# Shaping a nanobody against an Mlp-like protein

The target was an Mlp-like protein from Thalictrum thalictroides: MAAAESNKLDIATDVKCPPHKFYEMLKYTLHHLPLAFPETFKTTEILEGDGESVGTIRLWTYVLPGTTEVLSCKEKVEVIDDENMWIVCKVLEGDLLDQYQHFQIKIHVIPQNEGCSVKWTVEYGKCSEGISDPHHYLDLFVMNNNKLDAYIASKA

The starting binder was a 118-residue nanobody: QVQLVESGGGLVRPGGSLRLSCAASGSTFSIYAMGWYRQAPGKQRELVARININGLINYADSVKGRFTISRDNAKNAVYLQMNSLKPEDTAVYYCNAEVVGRITEDYWGQGTQVTVSS

Folding the sequences together gives this model.
């Protein structure tokens, strides 16, 4: 029996923000993403939970870079590991599930000598063999890192 | 539908350079995220370099600093400059075009062989 290998992609970028400050943005103030990256993120809404802990469910509306169609995504925070500074979210509903059977995002803030590296890992299944790997979402995540880094710097 | 034709592959010694070209036809080139993938015998196809519609570039770790992707929308072309080539870069290199949207679609070229050997 061939184990269905998990489809995984990751990407990381270096940001100037101190690791704990970036991590706190992801954990506590991610609702600022439409302010930091308004070209893409239009709205965010907490549907369930407190916005800070496992079990939080958020609804996002957004536009993929280079496109004009407004998409939606409902995601749930599955894991928070403060010690190692990573968070796991699972997509429950949304337009991207038209292509992917499941879609889980891990965000890992990794300290560096200056600033940090922010690594996004996607674990996903394709609805059919003809579906593209989600490099277009990795593009979005790289842009998220850069926009959030700039936003944090602008508020210091 | 976009049609992709790669060229520029060949045999080169370690430390040498090659420039791959990918010519696109049949559709508006500027709407595609463009990429180079490679596949060595017995291995899975892997991303080498990608340049999206906004100019964001990503490289595989194994090629960072040695390879450069670029695009010329006026010529409907994408290029891969490969410097400091190593035997492990030996593979068939494929051009990829991707239309990003609610449903994202891929198009592939036929591939061009790159062989790095002493």
């Amino acid at each position: 029996m061939a184990a269905a290998e998990s489809n995984k992609l990751d990407i990381a970028t270096d940001v100037k923000c101190p690791p704990h400050k970036f991590y706190e943005m992801l954990k506590y103030t991610l609702h600022h993403l439409p302010l930091a990256f308004p070209e893409t993120f239009k709205t965010t809404e907490i549907l369930e939970g407190d916005g800070e802990s496992v079990g939080t469910i958020r609804l996002w509306t957004y536009v993929l870079p280079g496109t004009t169609e407004v998409l939606s995504c409902k995601e749930k925070v599955e894991v928070i590991d403060d010690e190692n500074m990573w968070i796991v979210c699972k997509v429950l509903e949304g337009d991207l599930l038209d292509q992917y059977q499941h879609f889980q995002i891990k965000i890992h803030v990794i300290p560096q000598n200056e600033g940090c590296s922010v690594k996004w890992t996607v674990e996903y299944g394709k609805c059919s063999e003809g579906i593209s790997d989600p490099h277009h979402y990795l593009d979005l995540f790289v842009m998220n890192n850069n926009k959030l880094d700039a936003y944090i710097a602008s508020k210091a | 539908q976009v049609q992709l034709v790669e060229s520029g592959g060949g045999l080169v010694r370690p430390g040498g350079s090659l420039r791959l070209s990918c010519a696109a036809s049949g559709s508006t080139f500027s709407i595609y995220a463009m990429g180079w993938y490679r596949q060595a015998p017995g291995k899975q196809r892997e991303l080498v370099a990608r340049i999206n519609i906004n100019g964001l570039i990503n490289y595989a770790d194994s090629v960072k600093g040695r390879f450069t992707i670029s695009r010329d929308n006026a010529k409907n072309a994408v290029y891969l400059q490969m410097n400091s080539l190593k035997p492990e870069d030996t593979a068939v290199y494929y051009c990829n075009a991707e239309v990003v949207g609610r449903i994202t679609e891929d198009y592939w070229g036929q591939g061009t062989q790159v062989t790095v050997s002493s």

All structures and binding effects described here were predicted by computation, not measured. Residues are numbered sequentially along each chain, without an antibody numbering scheme.

The site centered on two helical stretches of the target, one carrying Asp95, Asp98 and Gln99, the other His135, His136, Asp139, Val142 and Met143. The nanobody's CDR2 loop gathered around target Asp139, with framework residues against target His135. CDR3 reached from target Ser132 and His136 across to an acidic patch around target Glu69 and Asp95.

Each candidate was made from the best design so far, called the parent, and compared with it.

## CDR3 and the surface around target Gln99 and Ser132

The first candidate introduced Ile53Asn and Thr104Ser, and the result was an improvement in predicted binding. Binder Ile53 had rested against target Gly66, which asparagine only grazed. Serine kept the threonine's backbone hydrogen bond to target Gln99 and its hydrogen bond to target His136, but let go of target Ser132. Binder Glu98 also gained a hydrogen bond to that histidine, which may have helped. Neither substitution could be credited alone, and both were carried forward.

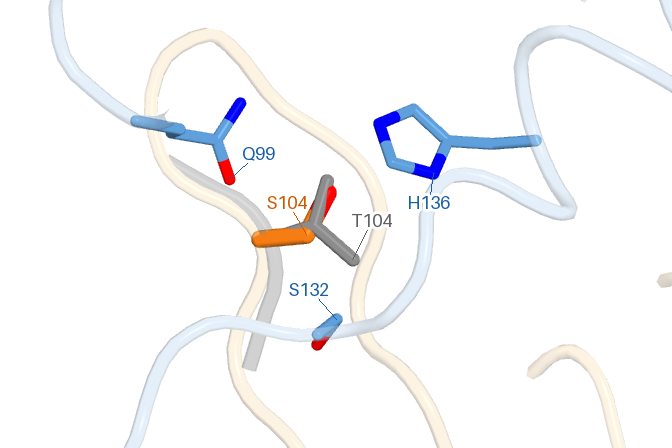
Thr104Ser near target Gln99, Ser132 and His136, with the old side chain in gray, the new one in orange and target residues in blue. Only one of the repeated predictions is pictured each time, with dashes for its possible hydrogen bonds; only those that persist from model to model count as bonds in the text.

The modelled complex bearing Asp106Ser was likely looser than the parent's. Aspartate had hydrogen-bonded to target Ser132, while serine only sat against it. Binder Glu98 picked up contact with the same target residue, but apparently that did not replace a carboxylate's hydrogen bond. Asp106 stayed in the binder.

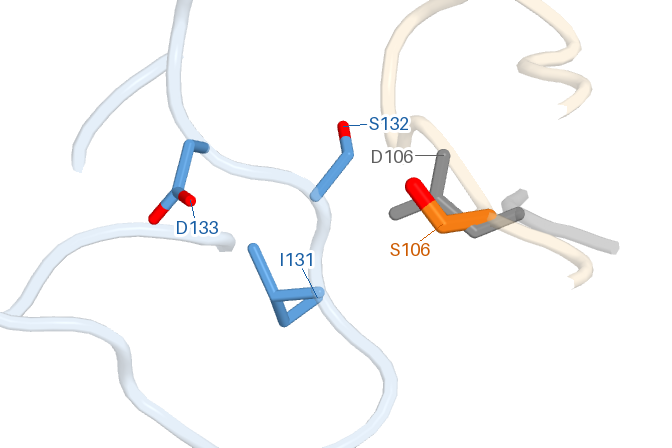
Asp106Ser beside target Ile131, Ser132 and Asp133.

The predicted affinity of the Arg102Ala candidate came out far behind the parent's. Arginine had lain against target Leu71, formed salt bridges with target Glu69 and Asp95, and made a backbone hydrogen bond to target Gln99. The alanine variant could not be placed reliably, so its contacts were unknown. Losing a long, positive side chain beside an acidic patch was a plausible cause.

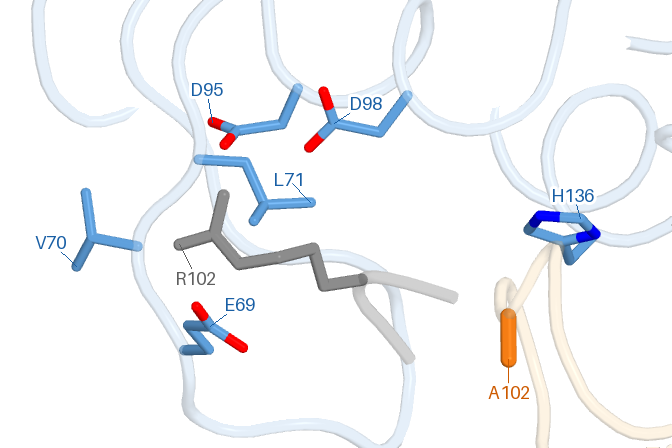
Arg102Ala laid onto the parent's pose, near target Glu69, Leu71, Asp95 and Asp98.

For Ser104Pro with Glu105Arg, computed binding was much lower. In the parent, binder Ser104 had bonded to target Gln99 and His136, while binder Glu105 only brushed target Ser132. No dependable arrangement emerged for the variant. Proline removes a hydroxyl and a backbone NH, and arginine reverses the neighboring charge, so either could have been responsible.

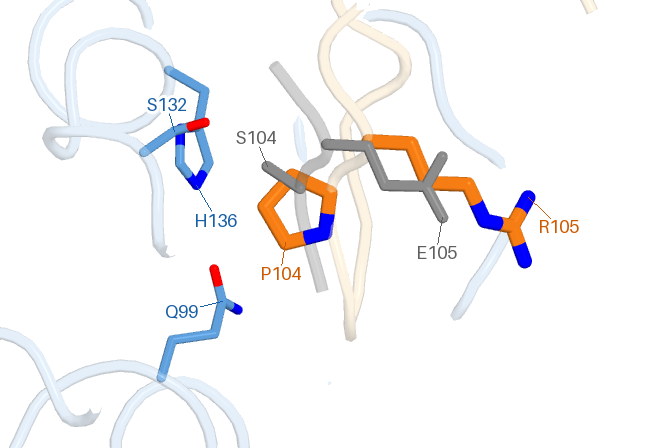
Ser104Pro and Glu105Arg with target Gln99, Ser132 and His136.

Introducing Glu105Leu brought no real shift in predicted binding. Leucine, like glutamate, hardly reached target Ser132, suggesting that the negative charge contributed little. Elsewhere, binder Glu98 gained contact with that serine, and binder Asn58 lost its hydrogen bond to target Asp139. The parent was retained.

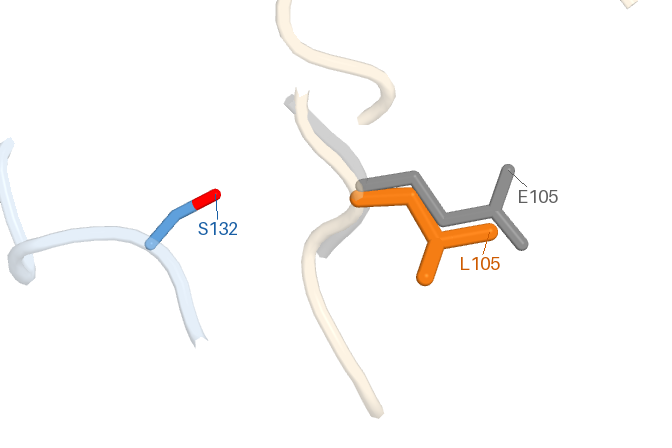
Glu105Leu next to target Ser132.

With Gly101Leu and Ser104Tyr, the complex was expected to be far looser than with the parent. Binder Gly101 had skimmed target Leu64, Thr67 and Gln99, and binder Ser104 had bonded to target Gln99 and His136. The variant's position on the target was uncertain. Larger side chains may have crowded CDR3, or losing glycine may have restricted its shape, but these effects could not be separated.

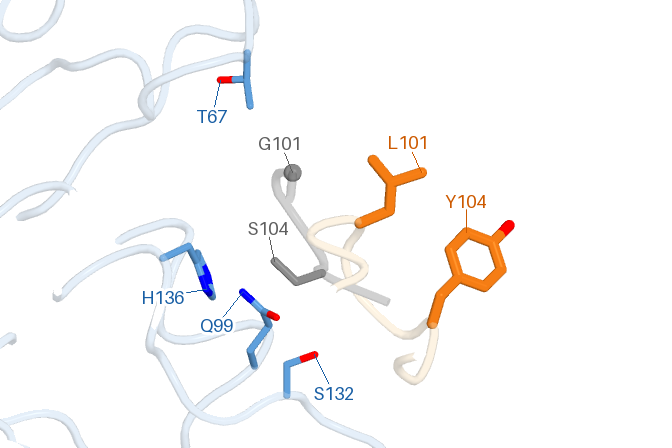
Gly101Leu and Ser104Tyr laid onto the parent's pose, with target Thr67, Gln99, Ser132 and His136.

## CDR2 and the helix carrying target Asp139

Set against the parent, the Asn58Thr candidate came out ahead in predicted affinity. Asparagine had touched target Ile11 and hydrogen-bonded to target Asp139, and threonine kept only the Ile11 contact. Its compact, methyl-bearing side chain may have suited that nonpolar neighbor, although the contacts alone did not explain the gain. This candidate became the parent.

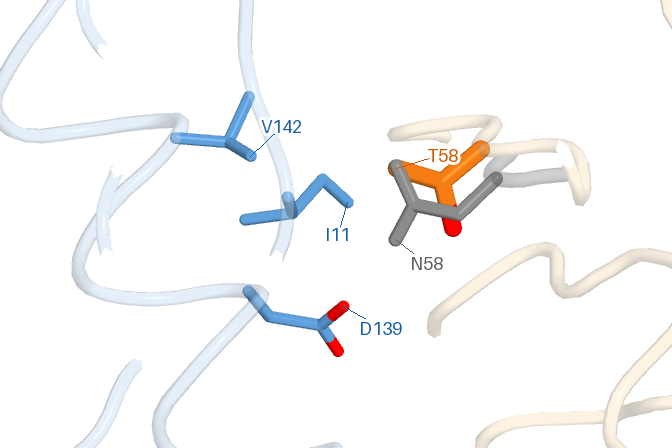
Asn58Thr among target Ile11, Asp139 and Val142.

For Asn54Val, modelled binding was higher. The polar asparagine had made only glancing contact with target Pro65, Gly66 and Met143, whereas valine settled against the proline and methionine. Both offer nonpolar surfaces, so a small hydrophobic side chain was probably the better match. Val54 was carried forward in the binder.

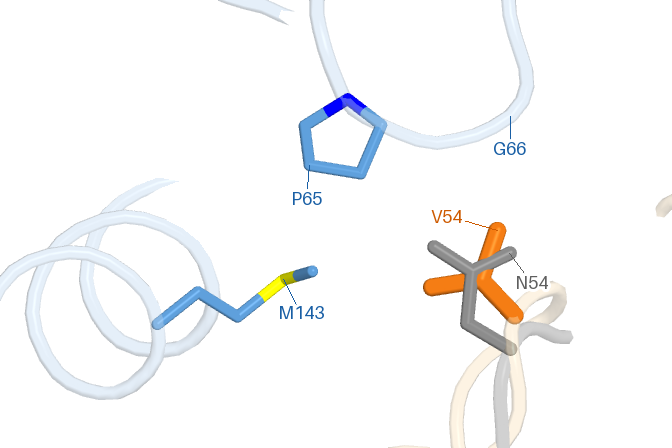
Asn54Val with target Pro65, Gly66 and Met143.

Putting in Arg50Tyr produced a steep decline in predicted binding. Arginine had leaned on target His135 and formed a salt bridge with target Asp139. The tyrosine variant gave no trustworthy binding geometry. A neutral, rigid ring cannot reproduce that charge pairing, which was a likely reason for the loss.

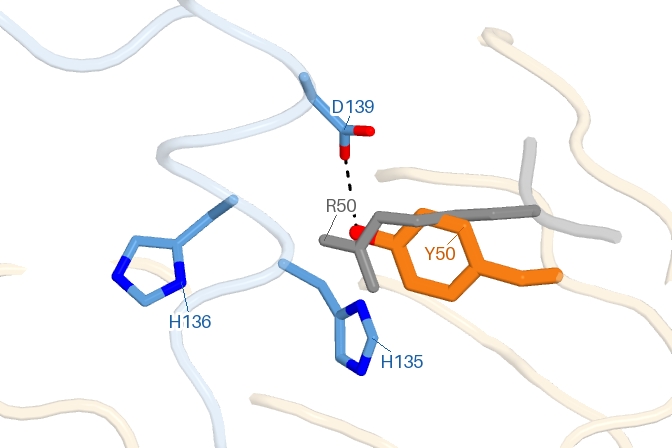
Arg50Tyr beside target His135, His136 and Asp139.

## The acidic patch and the helix faces

The computed complex bearing Phe29Ser and Arg102Lys was likely about as tight as the parent's. Binder position 29, in CDR1, had no consistent target contact either way. Arginine had formed salt bridges with target Glu69 and Asp98 in this parent, while lysine only brushed target Glu69 and Gln99. Some CDR2 packing also disappeared, but binder Tyr32 met target Thr67 and His136 and hydrogen-bonded to target Asp139, perhaps compensating. Neither substitution was kept.

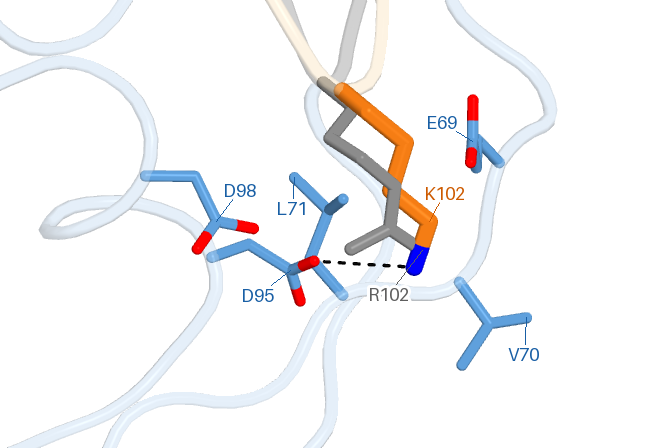
Arg102Lys with target Glu69, Leu71, Asp95 and Asp98.

The candidate combining Leu56Ser and Ser104Ala finished far behind the parent in predicted affinity. Binder Leu56 had covered target Asp139, Val142 and Met143, but serine scarcely reached the valine. Alanine at binder position 104 made backbone hydrogen bonds to target Gln99 and Ser132 but lost the bond to target His136. Lost nonpolar packing, the missing hydroxyl or both could have explained the drop.

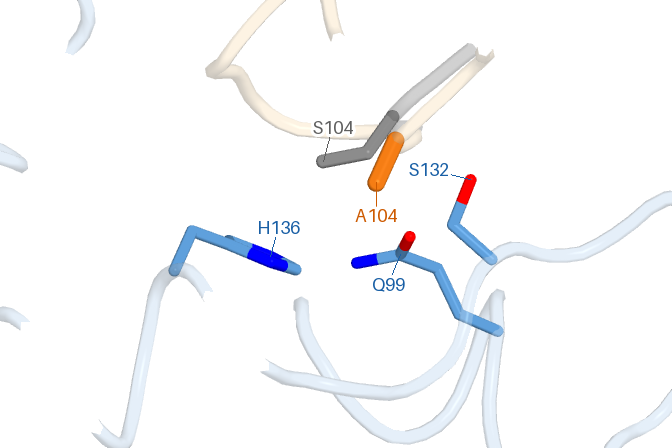
Ser104Ala near target Gln99, Ser132 and His136.

For Thr58Leu, expected binding was much lower. Leucine kept threonine's contact with target Ile11 and added target Leu138 and Val142. However, binder Val54 came away from target Pro65 and Met143, and binder Ile103 from target Asp98. The larger side chain may have gained its local contacts by shifting the rest of the nanobody.

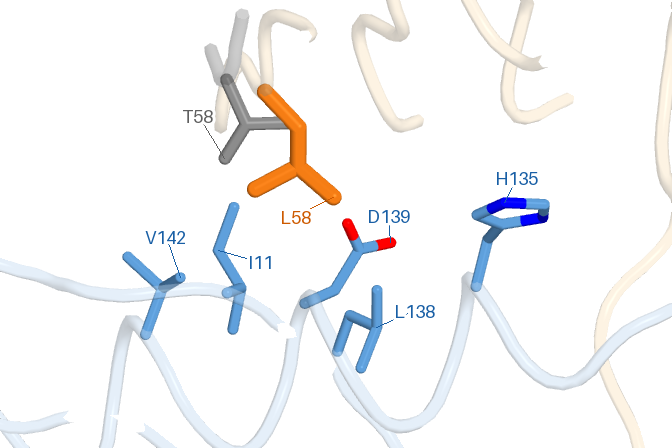
Thr58Leu among target Ile11, His135, Leu138, Asp139 and Val142.

Introducing Arg102Lys alone left predicted binding essentially unchanged. Like arginine, lysine lay against target Glu69, Leu71 and Asp95 and made the backbone hydrogen bond to target Gln99. Its salt bridge went to target Asp95 instead of Glu69 and Asp98, and binder Ile103 lost contact with target Asp98. Either long, positive side chain seemed to serve, and the parent kept its arginine.

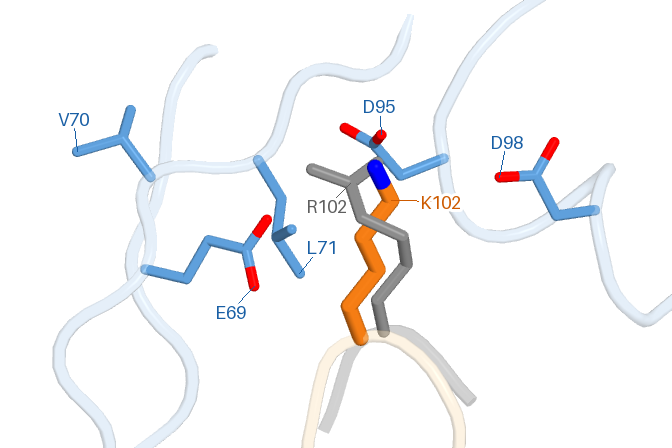
Arg102Lys beside target Glu69, Val70, Leu71, Asp95 and Asp98.

The complex carrying Leu56Ile and Arg102His was predicted to be far looser than the parent's. Isoleucine retained target Met143 but lost the leucine's contacts with target Asp139 and Val142. Histidine still touched the acidic patch and made hydrogen bonds there, but no salt bridge. Binder Ser104 gained a backbone bond with target Ser132, while binder Arg50, Val54 and Glu98 each lost some packing. Isoleucine's different branching and histidine's shorter, mostly neutral side chain were both plausible causes.

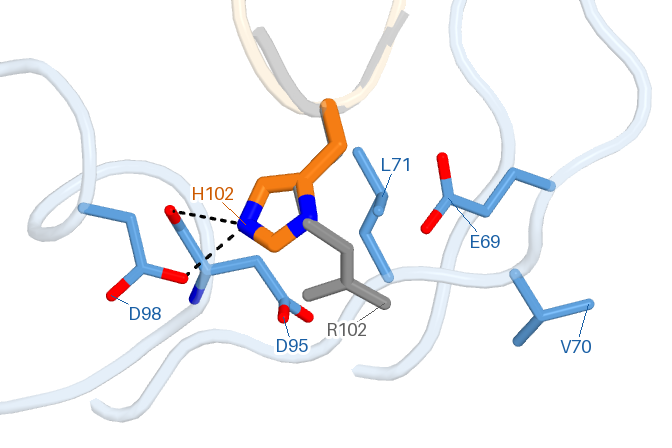
Arg102His with target Glu69, Leu71, Asp95 and Asp98.

The computed affinity of the Ile103Phe candidate came out about even with the parent's. Phenylalanine rested against target Asp98 and Gln99 as isoleucine had, while binder Ser104 lost its hydrogen bond to target His136. There appeared to be room for the ring but no net benefit, and it was not adopted.

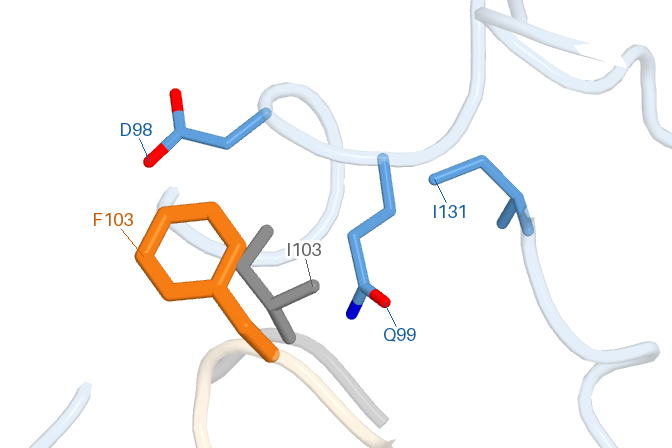
Ile103Phe near target Asp98, Gln99 and Ile131.

## The whole interface

The best design combined Ile53Asn, Asn54Val, Asn58Thr and Thr104Ser. It was predicted to bind far better than the starting nanobody, and its interface was modelled with confidence.

Its sequence was: QVQLVESGGGLVRPGGSLRLSCAASGSTFSIYAMGWYRQAPGKQRELVARINNVGLITYADSVKGRFTISRDNAKNAVYLQMNSLKPEDTAVYYCNAEVVGRISEDYWGQGTQVTVSS

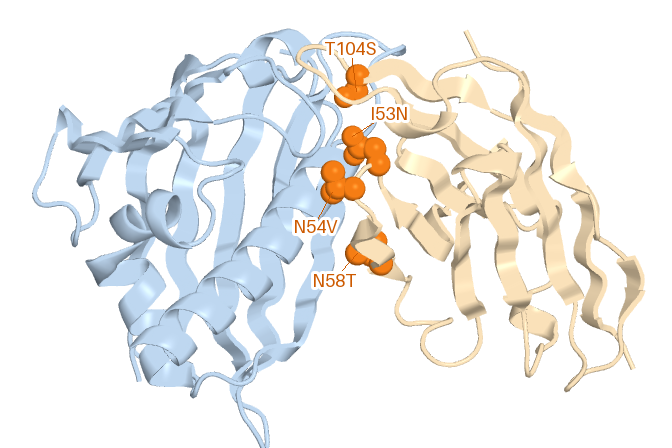
The final complex, with the target in pale blue, the binder in pale orange and side chains that differ from the start as orange spheres.

For this target, the predictions favored long, positive side chains facing the acidic residues: binder Arg50 against target Asp139, and arginine or lysine at binder position 102 against target Glu69, Asp95 and Asp98. They also favored closely fitted packing in CDR2, with binder Val54 on target Pro65 and Met143, binder Leu56 along the helix, and a compact threonine at binder position 58 beside target Ile11.

Polar contacts completed the modelled interface. Binder Tyr37 bonded to target His135, binder Asn52 to target Asp139, binder Glu98 and Ser104 to target His136, and binder Asp106 to target Ser132. Phenylalanine at binder position 103 and leucine at 105 were tolerated without gain.

The predictions argued against stripping the charge from binder positions 50, 102 or 106, and against a residue as bulky as leucine at 58. Every candidate that replaced binder Leu56 or Ser104 also fared far worse, though always alongside another substitution, so the predictions more tentatively favored keeping that leucine and that small hydroxyl side chain.